Student: Which surface of the target, large ribosomal subunit protein uL30, does this nanobody cover? Both chains are numbered sequentially, without antibody numbering.

Target: MSETQAGTLRITLVRSTIGRPADQGRTVASLGLRKLHSSVERPDNPSIRGMVTKIRHLLEVEELPAVAQPKTKRGAKKTDGAVRSDA

Starting binder: QVQLVETGGGLVQAGGSLRLSCAASGSTSSIRRYGWFRQAPGKEREFVATISWSGYMTYYADSVKGRFTISRDNGKNMVYLQMHSLKPEDTAIYYCAADSSYVIGPYGEYAYWGQGTQVTVSS

Predicted starting complex, target first:
């Protein structure tokens, strides 16, 4: 069970990438979606929103609420949206 | 345009059950989610439940979790709200809503709304 973060999107792939332009399949893969009807949780930021918007016809998305919990862990950084990941 | 018509409202005793239906017609191929909302007299309309058109995602208000179930029939333009363990505070006009958003949940504005159906839960 992942720790709740401020602004999380639960993203589900609901249509196949088969027969669609290859860049759509790459965007699906970049979100971490591997199979039809699978889901991932990603931070809700402009970079993720941009990818989601590009392929929104393939997706269904749940906005997990920004948890109104007093999160005071000082080591947590906003690292989402960095394109320097090994993927 | 999308038209939504709710049915199934009525008077029921506390602890009872009721099933609401919503029939969608018109340009329904653009619908990506359905929702149920309710409004008690003198209060703001509040979110109850939502379901994606695929049926893979549902989301419920905390006040109804475990008591209400949203569902839809694939191949039909019907959405249902099954209500169990009804309480007097569930008394409200219940509205079906829909739009083209692929984003499920209480956030955002739904584009299409029904006229509502009255649910009254007596003690």
């Amino acid at each position: 069970m992942s720790e709740t973060q401020a602004g999380t999107l639960r993203i589900t792939l609901v249509r196949s990438t088969i027969g669609r332009p290859a860049d759509q399949g790459r965007t699906v893969a970049s979100l971490g979606l591997r199979k039809l009807h699978s889901s991932v949780e990603r931070p809700d930021n402009p970079s993720i929103r941009g990818m989601v918007t590009k392929i929104r016809h393939l997706l269904e998305v749940e906005e997990l609420p920004a948890v109104a919990q007093p999160k005071t862990k000082r080591g947590a950084k906003k690292t989402d949206g960095a394109v320097r990941s090994d993927a | 345009q999308v038209q939504l018509v709710e049915t199934g409202g009525g008077l029921v005793q506390a602890g009872g059950s009721l099933r609401l239906s919503c029939a969608a017609s018109g340009s329904t191929s653009s619908i990506r989610r359905y929702g149920w909302f309710r409004q008690a007299p003198g209060k703001e309309r509040e979110f109850v439940a939502t379901i994606s058109w695929s049926g893979y995602m549902t989301y419920y208000a905390d006040s109804v979790k475990g008591r209400f179930t949203i569902s839809r029939d694939n191949g039909k333009n019907m959405v249902y709200l099954q209500m169990h363990s009804l309480k007097p505070e569930d008394t409200a006009i219940y509205y079906c809503a829909a739009d083209s958003s692929y984003v499920i949940g209480p956030y955002g504005e739904y584009a299409y709304w029904g006229q509502g159906t009255q649910v009254t839960v007596s003690s």

Tutor: It covers the target's Leu59 to Glu63 strand and the helix carrying Val52 and Arg56. All structures and outcomes here are computed, and none is measured.

Student: In the binder's CDR2, Trp53 grazes target Arg15 and Glu60, while Met57 lies against Arg10, Glu60, Val61 and Glu62. Does W53I+M57I make a better binder?

Tutor: Yes, in the prediction, so it becomes the running best. Ile53 brushes Glu60, and Ile57 rests on Glu60 and Glu62. Compact side chains may fit better, though neither mutation is isolated.

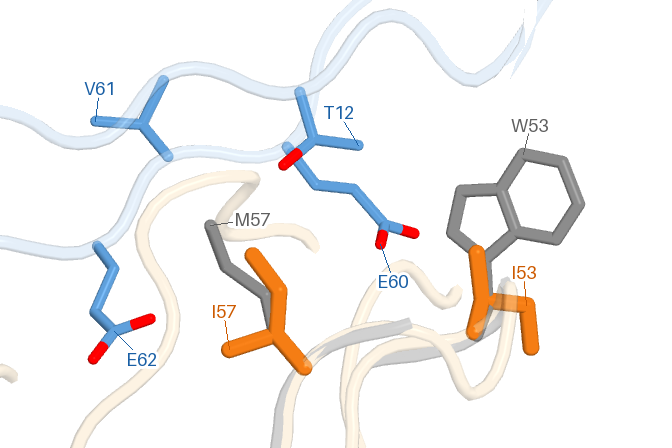
W53I+M57I beside target Glu60 and Glu62, with old side chains gray, new ones orange and target residues blue. The close-ups each come from a single predicted structure, whose polar contacts are dashed; the text follows the consensus of the predictions, so the two can differ.

Student: Binder Ile53 brushes Glu60, and Tyr56 rests on and hydrogen-bonds to target His37. If I introduce I53V+Y56G, does binding go down?

Tutor: Yes, predicted binding drops. The binder shifts, with Val53 still brushing Glu60 and Gly56 holding nothing steadily. Losing the His37 contact is the likelier cause.

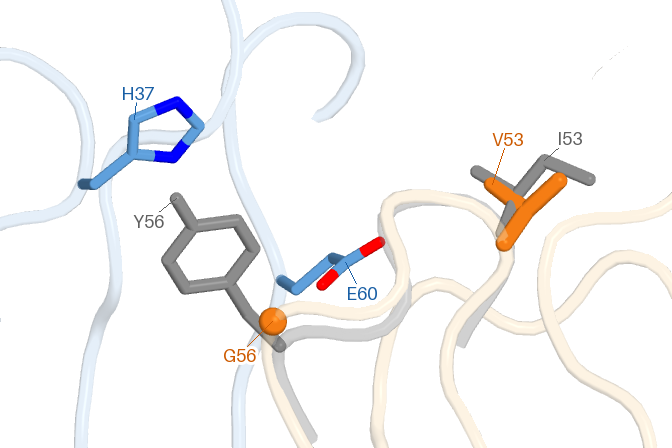
I53V+Y56G with target His37 and Glu60.

Student: CDR1's Arg32 hydrogen-bonds to the target backbone at Arg56 and Leu59. Does R32K+Y56A, also changing His37's partner, improve affinity?

Tutor: No, predicted affinity drops sharply, and the binder has no reliable placement. Lysine keeps the charge but lacks arginine's forked hydrogen-bonding tip, and alanine is short. Either could matter.

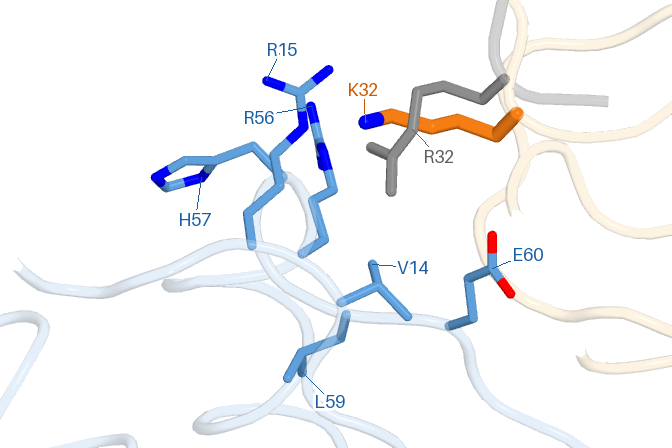
R32K near target Arg56 and Leu59.

Student: Binder Ser54 touches target Val14 and hydrogen-bonds to Glu60 through side chain and backbone; Tyr59 grazes Glu62, Ala82 and Ser85. Is S54R+Y59H predicted to bind more strongly?

Tutor: No, far more weakly, with no convincing arrangement. Arginine may be too large for serine's place despite the acid nearby, but His59 could contribute.

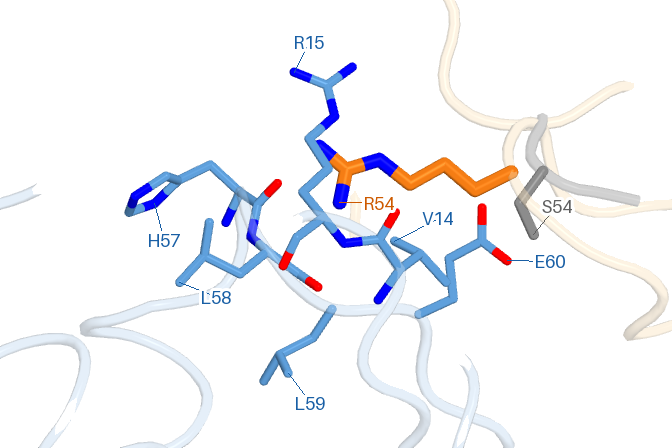
S54R near target Val14 and Glu60, overlaid on the earlier pose.

Student: CDR3's Val103 leans on target Glu63. Does the binder do better with V103Y?

Tutor: No, it is predicted to do worse. Tyr103 reaches Leu9, Arg49, Val52, Val61 and Glu63, but the binder moves. Despite new hydrogen bonds elsewhere, Arg32 loses its bond to target Leu59 and Tyr102 its backbone bond to Val61, which may outweigh the gains.

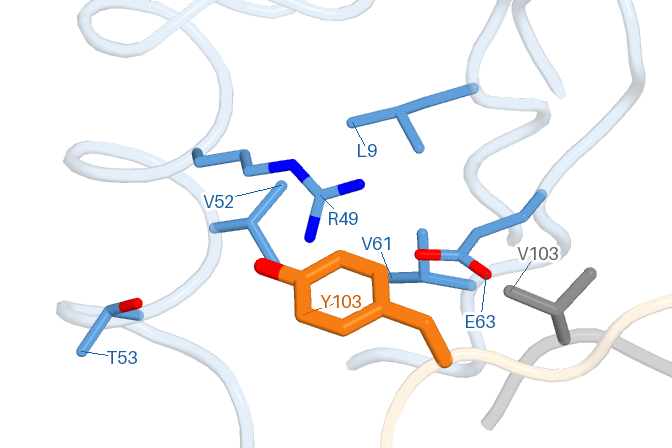
V103Y among target Leu9, Arg49, Val52, Val61 and Glu63.

Student: Besides that backbone bond, binder Tyr102 nestles against target Val52, Arg56 and Val61. Does Y102W make a better binder?

Tutor: No, a worse one in the model. Trp102 lies against target Arg56 and His57 instead. The larger ring probably pulls the loop off the strand.

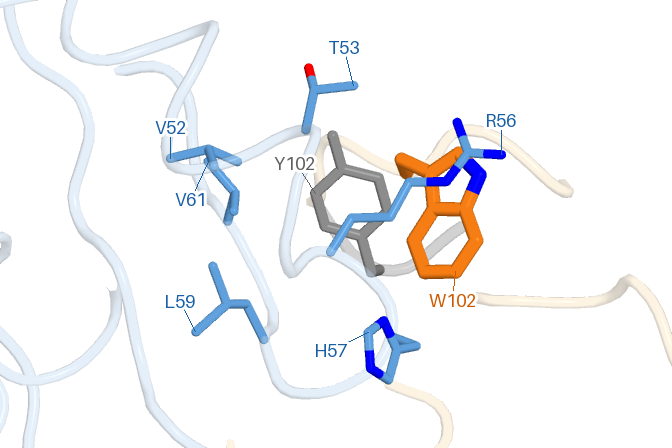
Y102W with target Val52, Arg56, His57 and Val61.

Student: Binder Ile57 rests on Glu60 and Glu62, and Val103 on Glu63. If I introduce I57F+V103P, does binding go down?

Tutor: Yes, predicted binding falls steeply, and no trustworthy complex emerges. Proline may distort the backbone between two strand-pairing residues, or phenylalanine may crowd the glutamates.

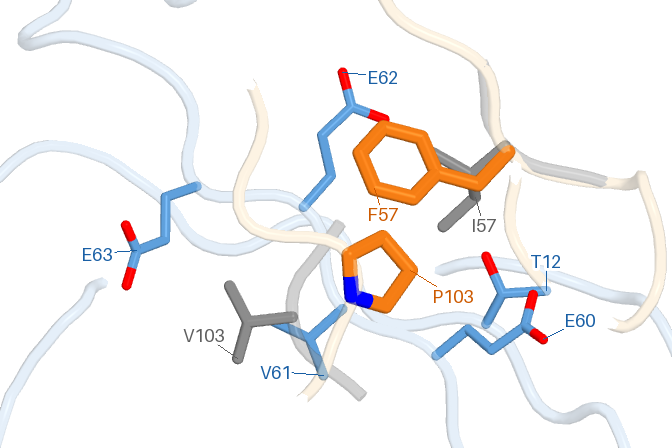
I57F+V103P along target Glu60 to Glu63, overlaid on the earlier pose.

Student: Binder Tyr56 still holds target His37. Does Y56N improve affinity?

Tutor: No, computed affinity drops. The binder shifts, and Asn56 only skims Val14, His37 and Glu60. Asparagine can hydrogen-bond but seems too short to cover this patch.

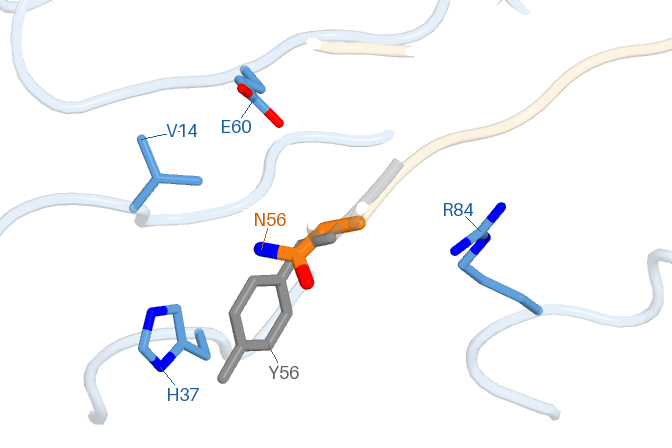
Y56N near target Val14, His37 and Glu60.

Student: Binder Tyr102 sits between the target's helix and strand, while Pro106 has no lasting contact. Is Y102W+P106L predicted to bind more strongly?

Tutor: No, more weakly, and its placement is uncertain. Trp102 is already unfavorable alone, and Leu106 fails to rescue it.

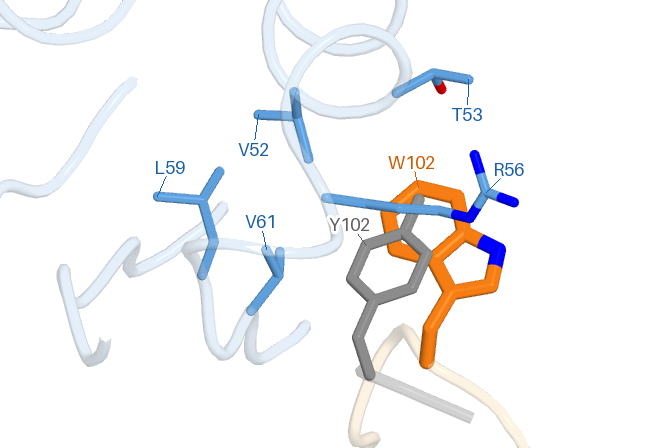
Y102W near target Val52, Arg56 and Val61.

Student: CDR3's Ile104 makes a backbone hydrogen bond with target Val61. Does the binder do better with I104F?

Tutor: No, worse, by prediction. Phe104 keeps that bond, adds one to Glu63 and touches Val61 and Glu62 as the binder shifts. These gains don't explain the decline.

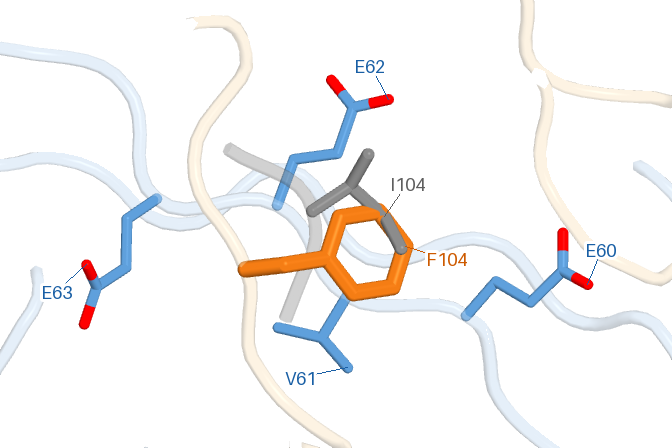
I104F along target Val61 to Glu63.

Student: Binder Ser52 touches and hydrogen-bonds to target Glu60, and Ile104 pairs with Val61. Does S52R+I104N make a better binder?

Tutor: No, a much worse one in the model, without a dependable pose. Arginine may crowd Glu60, or polar asparagine may suit the strand poorly.

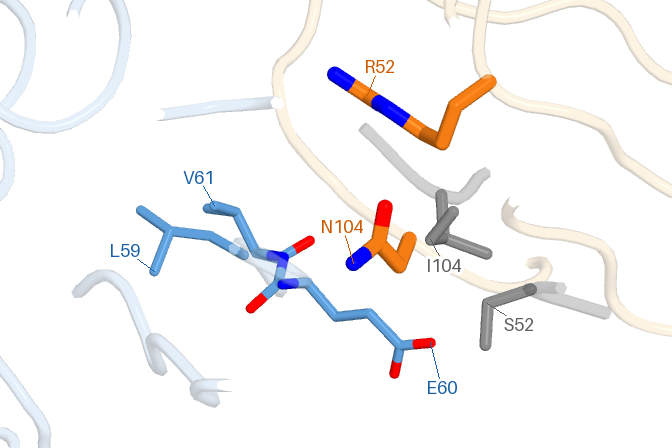
S52R+I104N near target Glu60 and Val61.

Student: Binder Tyr102 and Ile104 both pair with target Val61. If I introduce Y102Q+I104L, does binding go down?

Tutor: Yes, it is expected to drop, and the docking is unclear. Glutamine gives up the ring against the helix, and leucine the beta branching that favors extended backbones. Either might loosen the pairing.

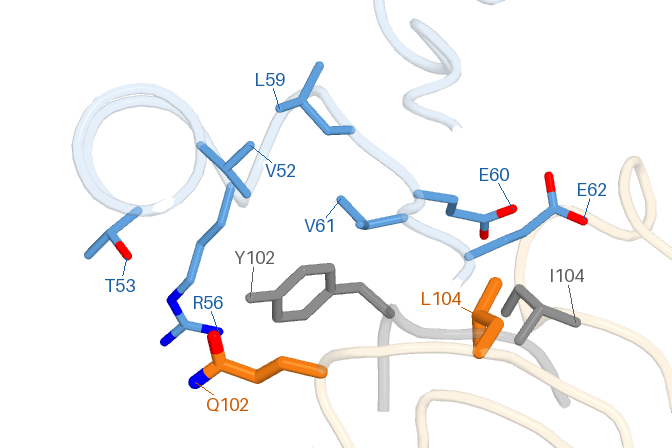
Y102Q+I104L near target Val52, Arg56 and Val61.

Student: Binder Tyr56 holds target His37, and Val103 touches Glu63. Does Y56M+V103Y improve affinity?

Tutor: Yes, predicted affinity improves, making this the running best. Met56 lies against target Thr12 and His37, and Tyr103 against Arg49, Val61 and Glu63. The binder shifts, and Tyr102 stops leaning on Val61 but keeps their backbone bond. Since V103Y alone is unfavorable, flexible methionine may accommodate it, though Y56M is never tried alone.

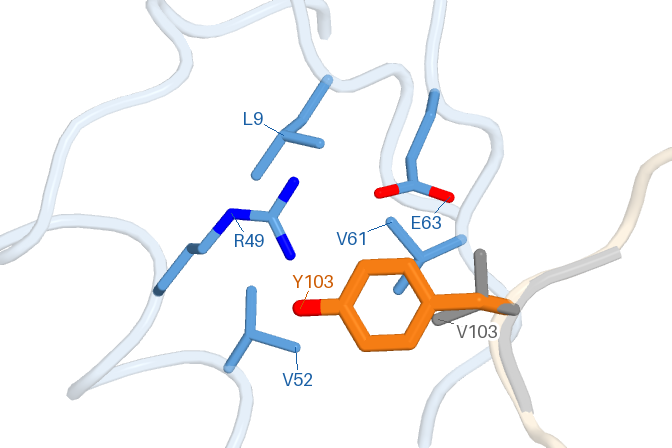
V103Y with target Arg49, Val61 and Glu63.

Student: CDR3's Pro106 has no lasting target contact. Is P106S predicted to bind more strongly?

Tutor: Yes, more strongly, and it becomes the running best. Ser106 merely brushes Glu63, which explains little. Removing proline's constraint may let the loop settle.

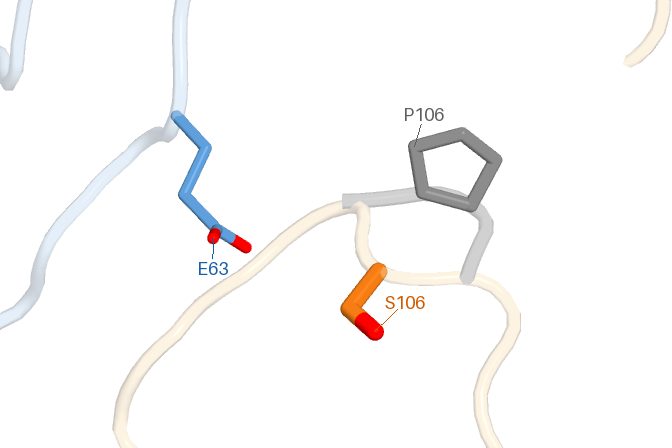
P106S beside target Glu63.

Student: Binder Ile57 rests on Glu60 and Glu62. Tyr103 touches Arg49, Val61 and Glu63, now hydrogen-bonding to Arg49 too. Does the binder do better with I57L+Y103Q?

Tutor: No, predicted binding is far worse, with no credible pose. Losing the ring's broad contact is a plausible cause, though leucine could share the blame.

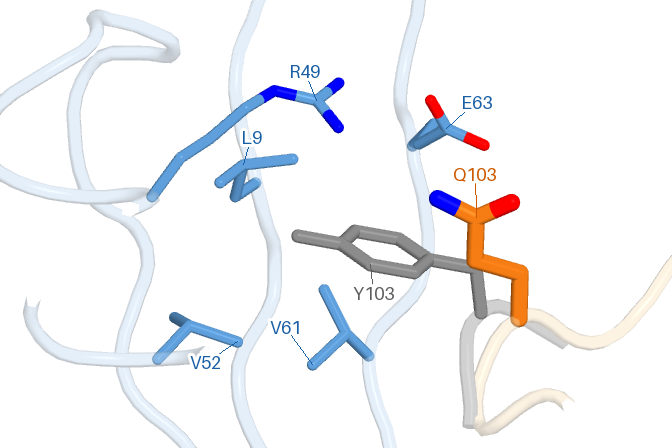
Y103Q near target Arg49, Val61 and Glu63, overlaid on the earlier pose.

Student: CDR3's Gly105 makes no steady contact. Does G105R make a better binder?

Tutor: No, a worse one, as modelled. Arg105 reaches target Glu62 and Leu64, while binder Tyr59 loses the contact and hydrogen bond it has with Glu62 in the running best. That looks like a poor trade.

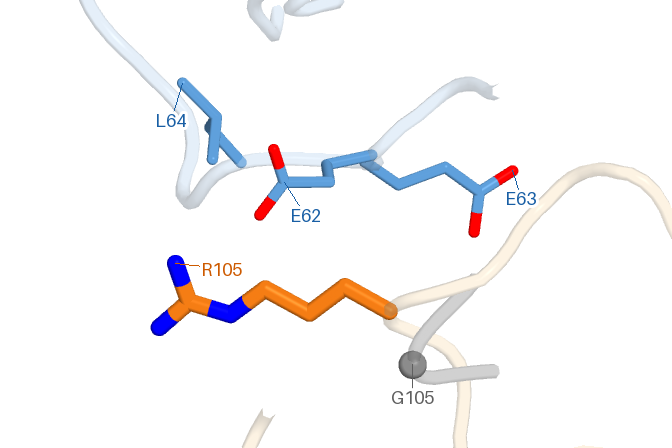
G105R near target Glu62 and Leu64.

Student: Binder Gly108 also lacks a regular partner. If I introduce G108L, does binding go down?

Tutor: No, predicted binding holds steady, and the running best stays. Although the binder shifts, Leu108 finds no partner either, which probably explains it.

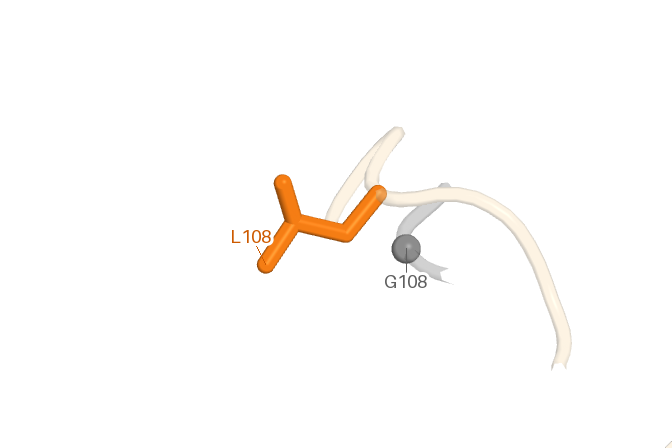
G108L, with no target residue close enough to draw.

Student: Binder Arg32 bonds to the target backbone at Arg56 and Leu59. Does R32Y improve affinity?

Tutor: No, computed affinity drops. Tyr32 just grazes Arg56, and the binder shifts. Tyr102 takes over those two bonds but loses its own to Val61, suggesting arginine helps keep CDR3 aligned.

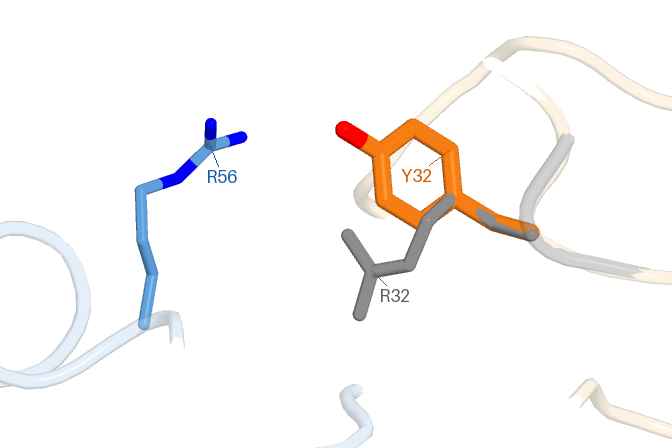
R32Y beside target Arg56.

Student: In the running best, neither Gly105 nor Tyr107 keeps a target contact. Is G105R+Y107F predicted to bind more strongly?

Tutor: No, it appears comparable and isn't kept. In a shifted pose, Arg105 forms a salt bridge with target Glu62 but nears positively charged Arg10, and binder Tyr59 again loses Glu62. These effects may cancel. Phe107 holds nothing, so contacts don't explain its part.

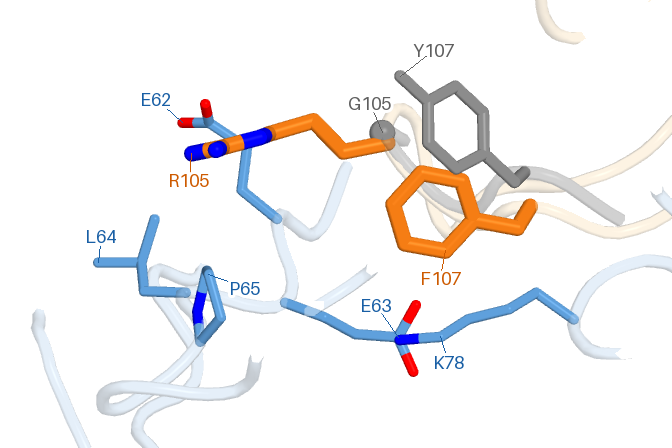
G105R+Y107F near target Glu62, Glu63 and Leu64.

Student: Which design comes out best, and what does this target want?

Tutor: The one carrying W53I+Y56M+M57I+V103Y+P106S, with a confidently modelled interface and far better predicted binding than the start: QVQLVETGGGLVQAGGSLRLSCAASGSTSSIRRYGWFRQAPGKEREFVATISISGMITYYADSVKGRFTISRDNGKNMVYLQMHSLKPEDTAIYYCAADSSYYIGSYGEYAYWGQGTQVTVSS

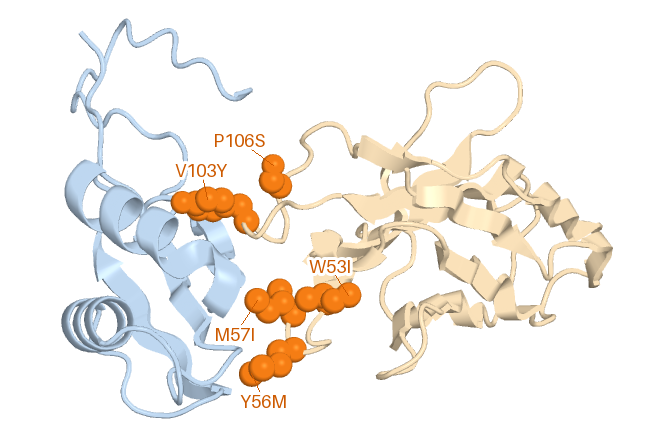
The final complex, with the target pale blue, the binder pale orange and changed side chains as orange spheres.

Tutor: The predictions favor keeping the binder's Tyr102 and Ile104 paired with the backbone of target Val61, and Arg32 bonded to the backbone at Arg56 and Leu59. Target Glu60 is served by small hydrogen-bonding serines at binder positions 52 and 54, and Glu62 by binder Tyr59, with compact Ile57 across both.

They also favor tyrosine at binder position 103, against target Arg49, when paired with a long, flexible methionine at 56, covering Thr12 and His37. Serine is preferred to proline at 106. They argue against short side chains at binder position 56, larger rings at 102 or 104, replacing Arg32, and new contacts that displace existing hydrogen bonds.